The target is a DUF3572 domain-containing protein from Alphaproteobacteria, possibly one domain of it. Its site combines helices rich in leucine and alanine with loops carrying several polar side chains.

Target sequence: MREQGRARDNGPCMVRPDPAPDPETLALMALAYIAGDSDLLERFLALSGLDLEGLKARAQDPNLLGAILDFLLAHEPDLMAFASHSQVLPESIAAARRKLPGAAIID

The binder is an antibody Fv, numbered sequentially along each chain, and it starts as: VH: EVQLVESGGGLVKPGGSLKLSCAASGFTIKKYFMSWVRQTPEKRLEWVAMILPNVDITYYPDSVKGRFTISRDNAKNTLYLQMSSLRSEDTAMYYCARPIYPLRPLYWGQGTLVTVSA VL: DIQMTQSPASQSASLGESVTITCLASQTVLTALAWYQQKPGKSPQLLIYAASKLQDGVPSRFSGSGSGTKFSFKISSLQAEDFVSYYCQQGISPFTTFGGGTKLEIK

The two are predicted to dock like this:
């Protein structure tokens, strides 16, 4: 509880978040996050129209990685939960999505 | 109580194959990240395979990609590592591990030794 | 792959002293950094996760700090059982990597 943010007694407590990982790394973090929560995984498969085999086949495909970020960005509670868990700003997730293929169109 | 017990190690010639097993108890293997990590004679730790929870998405470093296959049998609660085209640099103690998010091993087996020599 | 550079490779120290081990990551791993202890003939044991959080049952003389690319691990008031090997590990993505290890020897 009081340990969040990691700014502790070493000087001024103005903590800025670290730069976000590159877009592919961030999307892989998101895939792992979704896979670790069977409710999230089930919702993602339902919305994307993929089955498990289709997801497995595309796990490193930049278009799928973009769709994973779209899934989180489309539902603020999921986005905020992932951002908090991963210590990444929600804005950084949106920026990463724009750097992956398919950002301007339909999933 | 979480337990991981590896087996199947042994001596094998270069170019040979070996299948390692890891019997898991105290948890449902399908629900967790699982990995194989090896420790070389020089004491370096290297992950060699990762499988995601709930789905059979797998990842490998370039050093073993195409030669090693991680899999699991959810009915037997057992993790496997199929190794082929073995090389002398694959000689190591192989550990079965259960990472937690973010992908850090918390539970380790005691290891099974694989020796690849002519 | 994210390279982890751990230093020193070995360190001599006396009982009651403190030591610090450093790991550098080739790109940001946020706080997804763990420290392990390995006793001879045993598998690695997790000591520190999320860069600075102690795993349950780990004595408070162990501590970790850092974020992004630079991480430190400190053992205060060294005891006889602490003279073993230590490893850092980043787990930001499925392409996880370990530092090269540090062997701590009694002087």
């Amino acid at each position: 509880m009081r340990e969040q943010g990691r700014a502790r007694d070493n000087g001024p407590c103005m903590v800025r978040p670290d730069p976000a990982p590159d877009p592919e790394t961030l999307a892989l973090m998101a895939l792992a996050y979704i896979a670790g929560d069977s409710d999230l995984l089930e919702r993602f498969l339902a919305l994307s129209g993929l089955d498990l085999e289709g997801l497995k086949a595309r796990a490193q495909d930049p278009n799928l990685l973009g769709a994973i970020l779209d899934f989180l960005l489309a539902h603020e509670p999921d986005l905020m939960a992932f951002a908090s868990h991963s210590q990444v700003l929600p804005e950084s997730i949106a920026a990463a999505r724009r750097k992956l293929p398919g950002a301007a169109i339909i999933d | 109580e979480v337990q991981l017990v590896e087996s199947g190690g042994g001596l094998v010639k270069p170019g040979g194959s070996l299948k390692l097993s890891c019997a898991a108890s105290g948890f449902t293997i399908k629900k967790y990240f699982m990995s194989w990590v090896r420790q070389t004679p020089e004491k370096r730790l290297e992950w060699v395979a990762m499988i995601l929870p709930n789905v059979d998405i797998t990842y490998y470093p370039d050093s073993v990609k195409g030669r090693f296959t991680i899999s699991r049998d959810n009915a037997k609660n057992t993790l496997y590592l199929q190794m082929s085209s073995l090389r002398s640099e694959d000689t190591a103690m192989y550990y079965c591990a259960r990472p937690i998010y973010p992908l850090r091993p918390l539970y380790w087996g005691q290891g099974t030794l694989v020796t690849v020599s002519a | 792959d994210i390279q982890m550079t751990q230093s020193p490779a070995s360190q001599s120290a006396s009982l009651g002293e403190s030591v610090t081990i450093t790991c550098l990551a080739s790109q940001t791993v946020l706080t997804a950094l763990a420290w392990y202890q390995q006793k001879p003939g045993k598998s690695p044991q997790l000591l520190i996760y999320a860069a600075s959080k102690l795993q349950d049952g780990v004595p408070s003389r162990f501590s970790g700090s850092g974020s992004g690319t630079k991480f430190s691990f400190k053992i205060s008031s060294l005891q006889a059982e602490d003279f073993v090997s230590y490893y850092c590990q980043q787990g930001i993505s499925p392409f996880t990597t370990f530092g090269g290890g540090t062997k701590l020897e009694i002087k």

Every structure and verdict on binding here comes from computation, not measurement. At the outset, heavy CDR2 lies against target Leu31, Ala35 and the stretch from Leu52 to Gln60, while light CDR3 meets target Pro21, Leu28 and Met29. Each variant is compared with its parent, the best design so far.

Is a variant with heavy Val55→Tyr, heavy Ile57→Tyr and light Ile92→Val expected to keep, gain or lose binding? It is likely to lose a great deal. In the parent, heavy Val55 touches target Leu52, heavy Ile57 meets target Leu55, Lys56 and Ala59, and light Ile92 covers target Pro21 and Met29. Two nearby tyrosines may crowd the heavy loop, but the variant has no reliable pose to confirm this.

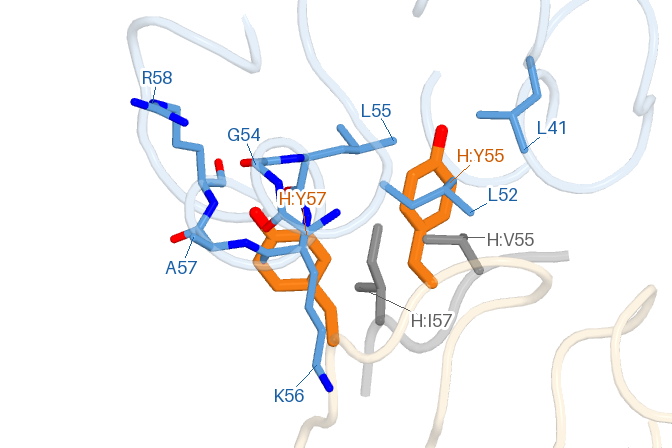
Heavy Ile57→Tyr and Val55→Tyr are overlaid on the parent's pose, with old side chains gray, new ones orange and target residues, including Leu52, Leu55 and Lys56, blue. Only one of the repeated predictions is pictured each time, with dashes for its possible hydrogen bonds; the description keeps to bonds found in a majority of the models.

How does heavy Ile57→Trp fare against the parent? Its predicted binding is worse. Tryptophan keeps target Leu55 and Lys56, gives up Ala59 and reaches Leu31, Ala35 and Leu52. The pose also shifts, suggesting that the large ring finds its new partners at the expense of the overall fit.

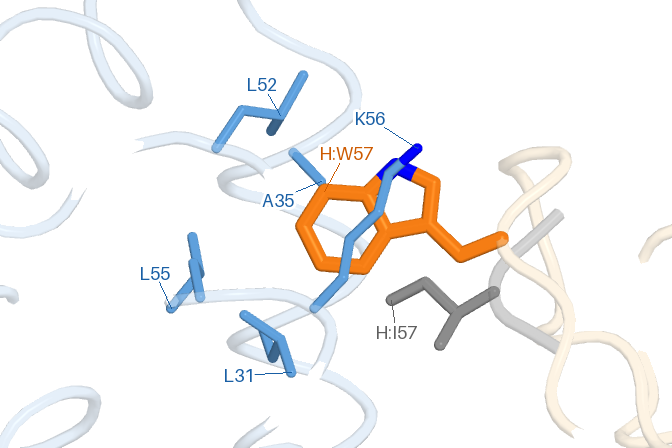
Heavy Ile57→Trp appears beside target Leu31, Ala35 and Leu55, with the parent overlaid on the new pose.

Would a variant with heavy Leu52→Phe, Asn54→Ile and Tyr101→Ser lose grip? Yes, its modelled grip loosens. In the parent, these residues respectively touch target Leu31 and Ala35, hydrogen-bond to the target Ala35 backbone, and rest on target His85. An isoleucine side chain cannot make that bond, but without a dependable pose the cause stays open.

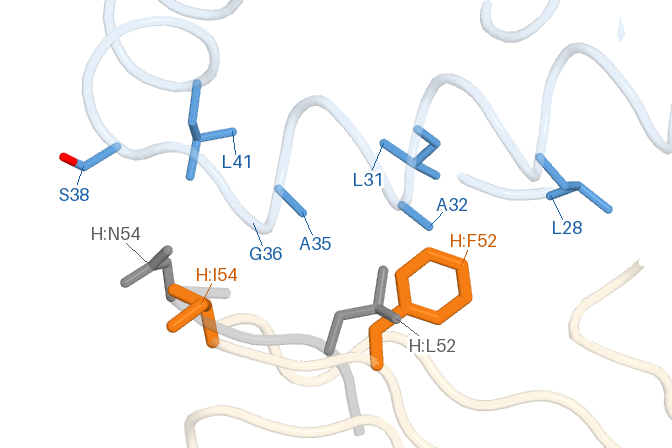
Heavy Leu52→Phe and Asn54→Ile are shown near target Leu31, Ala35 and Gly36.

Could heavy Ile57→Gln, heavy Tyr101→Glu and light Thr28→Val give a tighter hold? No, a much looser one is predicted. The parent's light Thr28 touches target Ala20 and Pro21, but the variant cannot be placed with confidence. Both heavy changes replace packing surface with strongly polar groups, which may contribute.

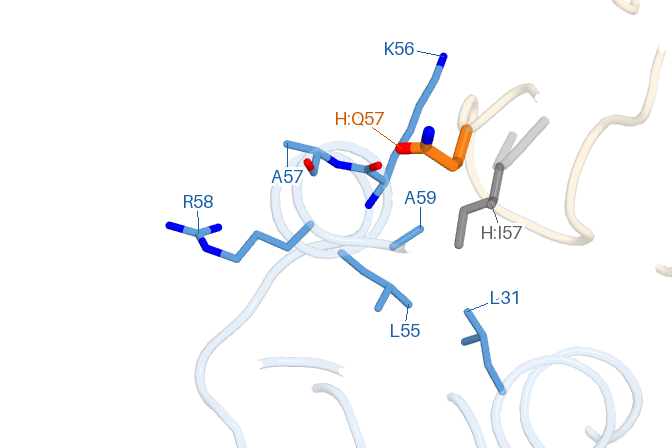
Heavy Ile57→Gln is overlaid on the parent's pose near target Leu55, Lys56 and Ala59.

Should we expect heavy Ile57→Tyr with light Ile92→Val and Phe95→Leu to keep, gain or lose binding? They are likely to keep it about level, and the parent stays. The tyrosine adds target Leu31 and a hydrogen bond to the target Leu55 backbone. Light Val92 loses target Pro21, while light Leu95 retains target Leu28, so gains and losses may cancel. Two of these changes also occur in the first variant, which casts suspicion on heavy Val55→Tyr there.

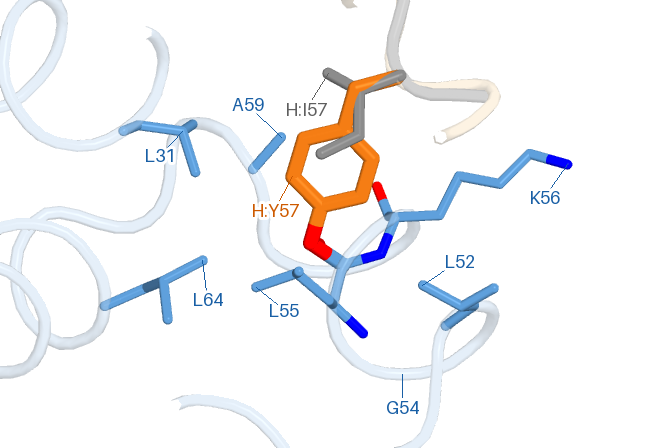
Heavy Ile57→Tyr is shown among target Leu31, Leu55, Lys56 and Ala59.

How does a variant with heavy Lys30→Arg, heavy Leu106→Asp and light Ser93→Thr compare? It fares far better in prediction, and all three changes are carried forward. Light Ser93 only grazes target Thr25, whereas threonine, with its extra methyl group, sits against both Thr25 and Leu28. Neither heavy position holds a steady target contact before or after. The threonine offers a visible explanation, but the credit cannot be separated.

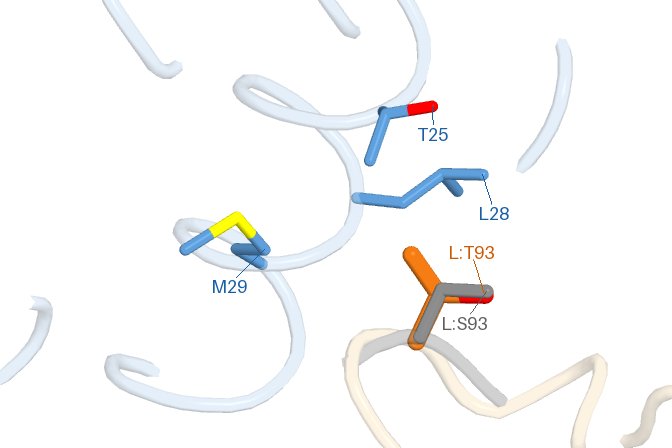
Light Ser93→Thr is shown with target Thr25, Leu28 and Met29.

Would heavy Asn54→His, heavy Tyr101→Gly and light Thr93→Asp cost this parent its grip? Yes, the predicted grip loosens sharply. The replaced residues supply the bond to target Ala35, packing against target Ala32 and His85, and contact with target Thr25 and Leu28. No trustworthy pose emerges, though losing a ring and putting a charge beside a leucine could both hurt.

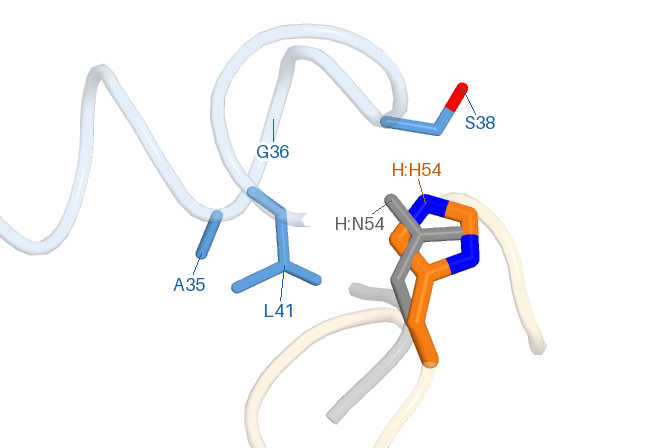
Heavy Asn54→His is overlaid on the parent's pose near target Ala35, Gly36 and Ser38.

Might heavy Ile57→Val, heavy Tyr101→Met and light Leu30→Gln tighten the hold? No, the computed hold is looser. Heavy Val57 keeps target Ala59 but loses Leu31, Leu55 and Lys56, and heavy Met101 keeps target His85 but loses Ala32. Light Gln30 still touches target Pro21 and adds hydrogen bonds to the backbone of target Ser86 and Gln87. These apparently do not repay the lost packing.

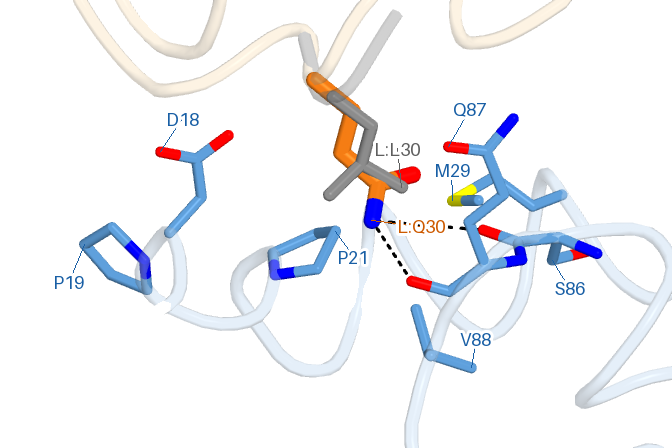
Light Leu30→Gln is shown with target Pro21, Ser86 and Gln87.

What is expected to happen to binding with heavy Phe33→Val, heavy Leu52→Asn and light Leu30→Phe? A large loss is likely. In the parent, these positions lie against target Ala32, Ala35 and Pro21, respectively. Smaller or more polar side chains may cover the two alanines poorly, but the pose is too uncertain to tell.

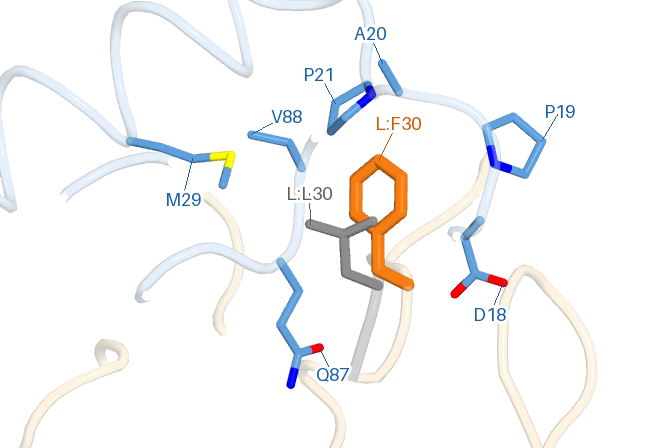
Light Leu30→Phe is overlaid on the parent's pose near target Pro21, Met29 and Gln87.

How does heavy Asn54→His fare on its own? It is predicted to bind less well. Histidine touches target Ser38 instead of hydrogen-bonding to the Ala35 backbone, and heavy Ile57 loses target Leu31. The compact amide of asparagine probably has a reach and geometry that the ring cannot reproduce.

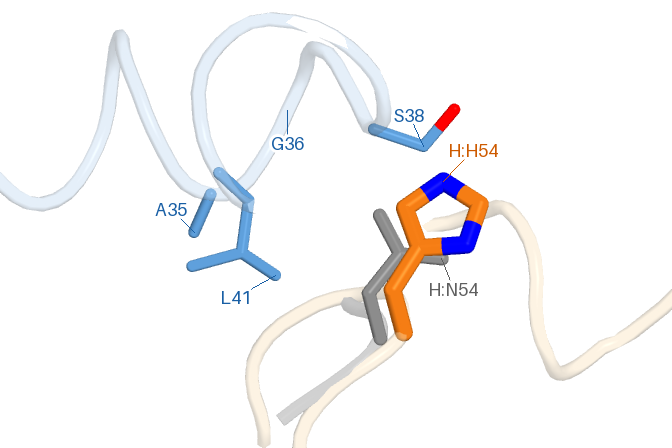
Heavy Asn54→His is shown with target Ala35, Gly36, Ser38 and Leu41.

If heavy Pro99→Tyr were made, would the binder lose grip? No, its modelled grip tightens greatly, and this variant becomes the parent. Neither residue makes a steady target contact, so direct contacts do not explain the gain. Replacing a rigid proline may let heavy CDR3 settle differently. In keeping with that idea, nearby heavy Tyr101 now hydrogen-bonds to target Ser86 and the target Met29 backbone.

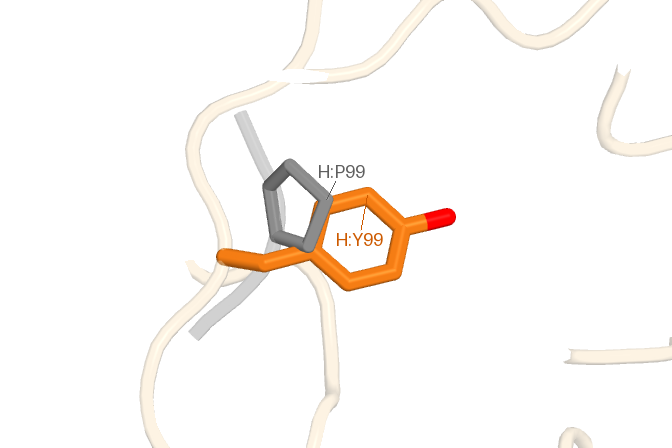
Heavy Pro99→Tyr is shown with no target residue near enough to draw.

Could heavy Asn54→His, heavy Arg104→Pro and light Ile92→Leu secure a firmer hold? No, the expected hold is far weaker. Histidine again trades the target Ala35 bond for contact with Ser38, and its heavy CDR2 neighbours lose contacts with target Gly36, Leu31 and Leu28, although new ones form elsewhere. Light Leu92 keeps the same partners. Heavy position 104 has no steady contact either way, but proline could reshape its loop.

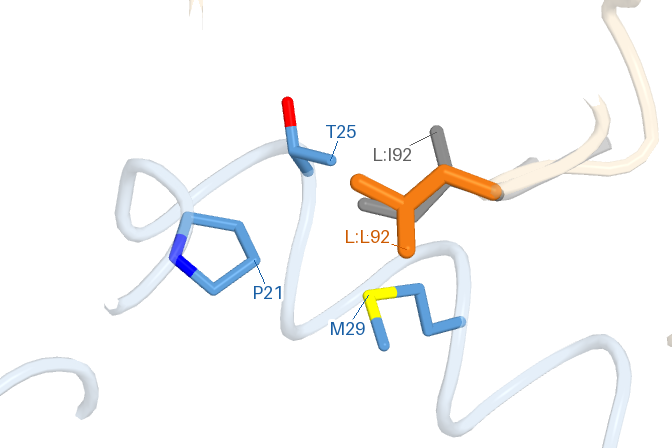
Light Ile92→Leu is shown with target Pro21, Thr25 and Met29.

Is light Thr93→Leu likely to keep, gain or lose binding? It is likely to lose heavily. Threonine sits against target Thr25 and Leu28, whereas leucine only brushes Leu28, Met29 and Ala32. Light Ile92 also loses target Thr25, and heavy Pro53 loses target Ala35. A compact shape seems to matter more here than added hydrophobicity.

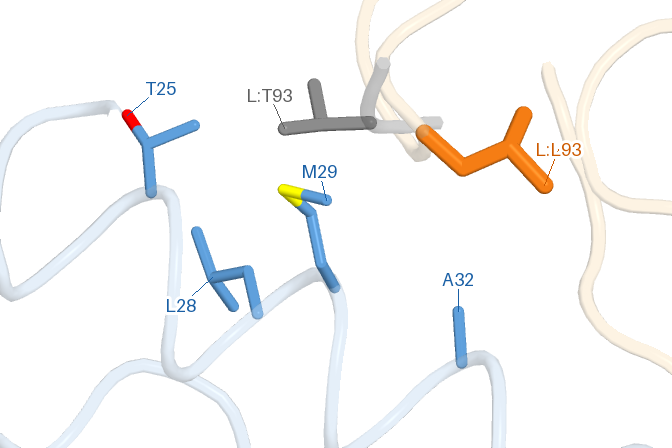
Light Thr93→Leu is shown with target Thr25, Leu28, Met29 and Ala32.

How do heavy Pro53→Leu, light Ile92→Leu and light Pro94→Tyr fare together? Their computed binding is far worse. In the parent, heavy Pro53 nestles against target Ala35 and Gly36, and light Pro94 skims target Leu28 and Ala32. Replacing both prolines adds bulk and may unsettle two loops, though no reliable pose is available to check.

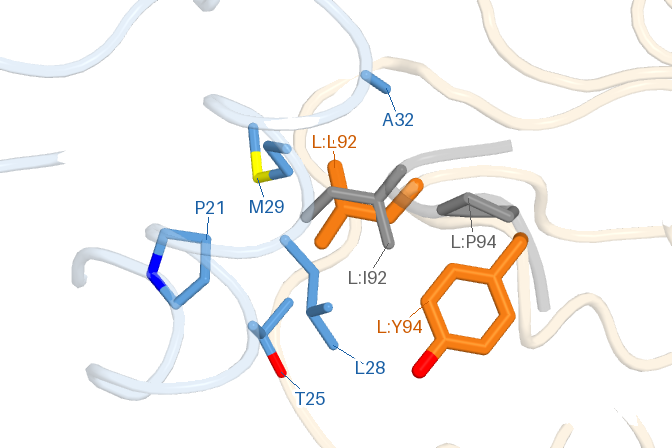
Light Ile92→Leu and Pro94→Tyr are shown near target Pro21, Leu28, Met29 and Ala32.

Would heavy Pro53→Ile alone loosen the grip? Yes, a looser grip is predicted. Isoleucine scarcely reaches target Ala35 and Gly36, while heavy Leu52, Asp56 and Ile57 lose target Ala35, Lys56 and Leu31, respectively. New contacts, including hydrogen bonds from light Gln27 to target Asp22 and Thr25, do not compensate. Proline probably holds heavy CDR2 in a shape that suits this surface.

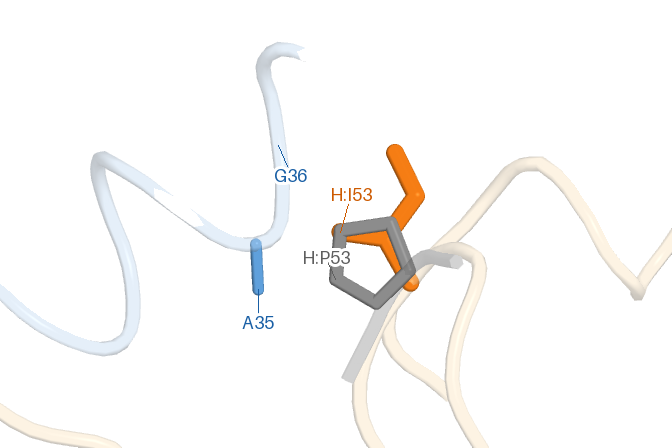
Heavy Pro53→Ile is shown with target Ala35 and Gly36.

Can heavy Asn54→His, Val55→Ile and Leu103→Phe strengthen the hold? No, the modelled hold is much looser. Heavy Ile55 adds target Leu41, and heavy Phe103 gains target Ala32. However, the bond to target Ala35 disappears again, as do contacts with target Gly36, Ala59 and Tyr33. Extra hydrophobic contact does not appear to rescue the histidine.

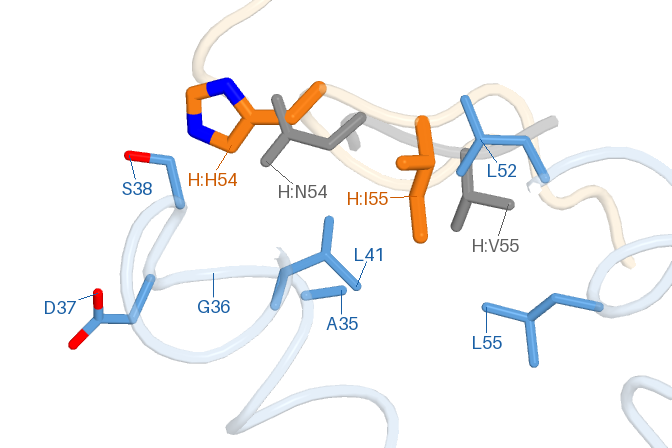
Heavy Val55→Ile and Asn54→His are shown near target Ala35, Ser38, Leu41 and Leu52.

The best design overall carries heavy Lys30→Arg, Pro99→Tyr and Leu106→Asp with light Ser93→Thr. Its interface is confidently modelled, and it is predicted to bind far better than the start.

Final sequence: VH: EVQLVESGGGLVKPGGSLKLSCAASGFTIRKYFMSWVRQTPEKRLEWVAMILPNVDITYYPDSVKGRFTISRDNAKNTLYLQMSSLRSEDTAMYYCARYIYPLRPDYWGQGTLVTVSA VL: DIQMTQSPASQSASLGESVTITCLASQTVLTALAWYQQKPGKSPQLLIYAASKLQDGVPSRFSGSGSGTKFSFKISSLQAEDFVSYYCQQGITPFTTFGGGTKLEIK

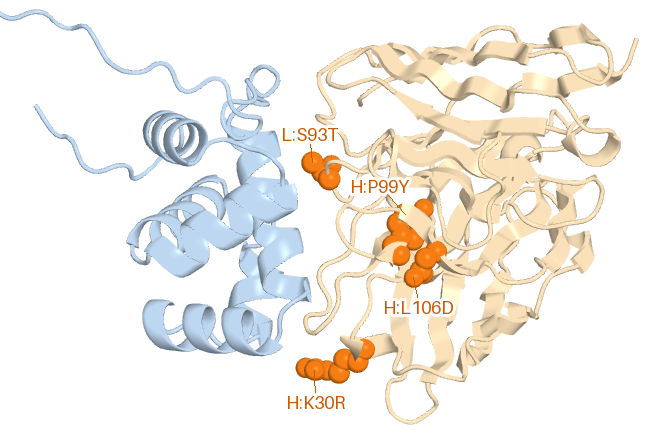
The final complex shows the target in pale blue, the binder in pale orange and the side chains that differ from the start as orange spheres.

The predictions favor a binder that fits closely along the target helix from Thr25 to Gly36. On the heavy chain, that means rigid Pro53 against target Ala35 and Gly36, and the Asn54 amide bonded to the target Ala35 backbone. Less directly, they support hydrophobic side chains at heavy 33, 52 and 57, and a tyrosine at heavy 101 that both packs and hydrogen-bonds. Tyrosine is preferred to proline at heavy 99, despite making no steady contact.

On the light chain, they favor compact threonine at 93 against target Thr25 and Leu28, flanked by hydrophobic residues at 92 and 95. They argue against histidine at heavy 54, isoleucine at heavy 53, tryptophan at heavy 57 and leucine at light 93, and more generally against gaining new contacts at the cost of the existing fit.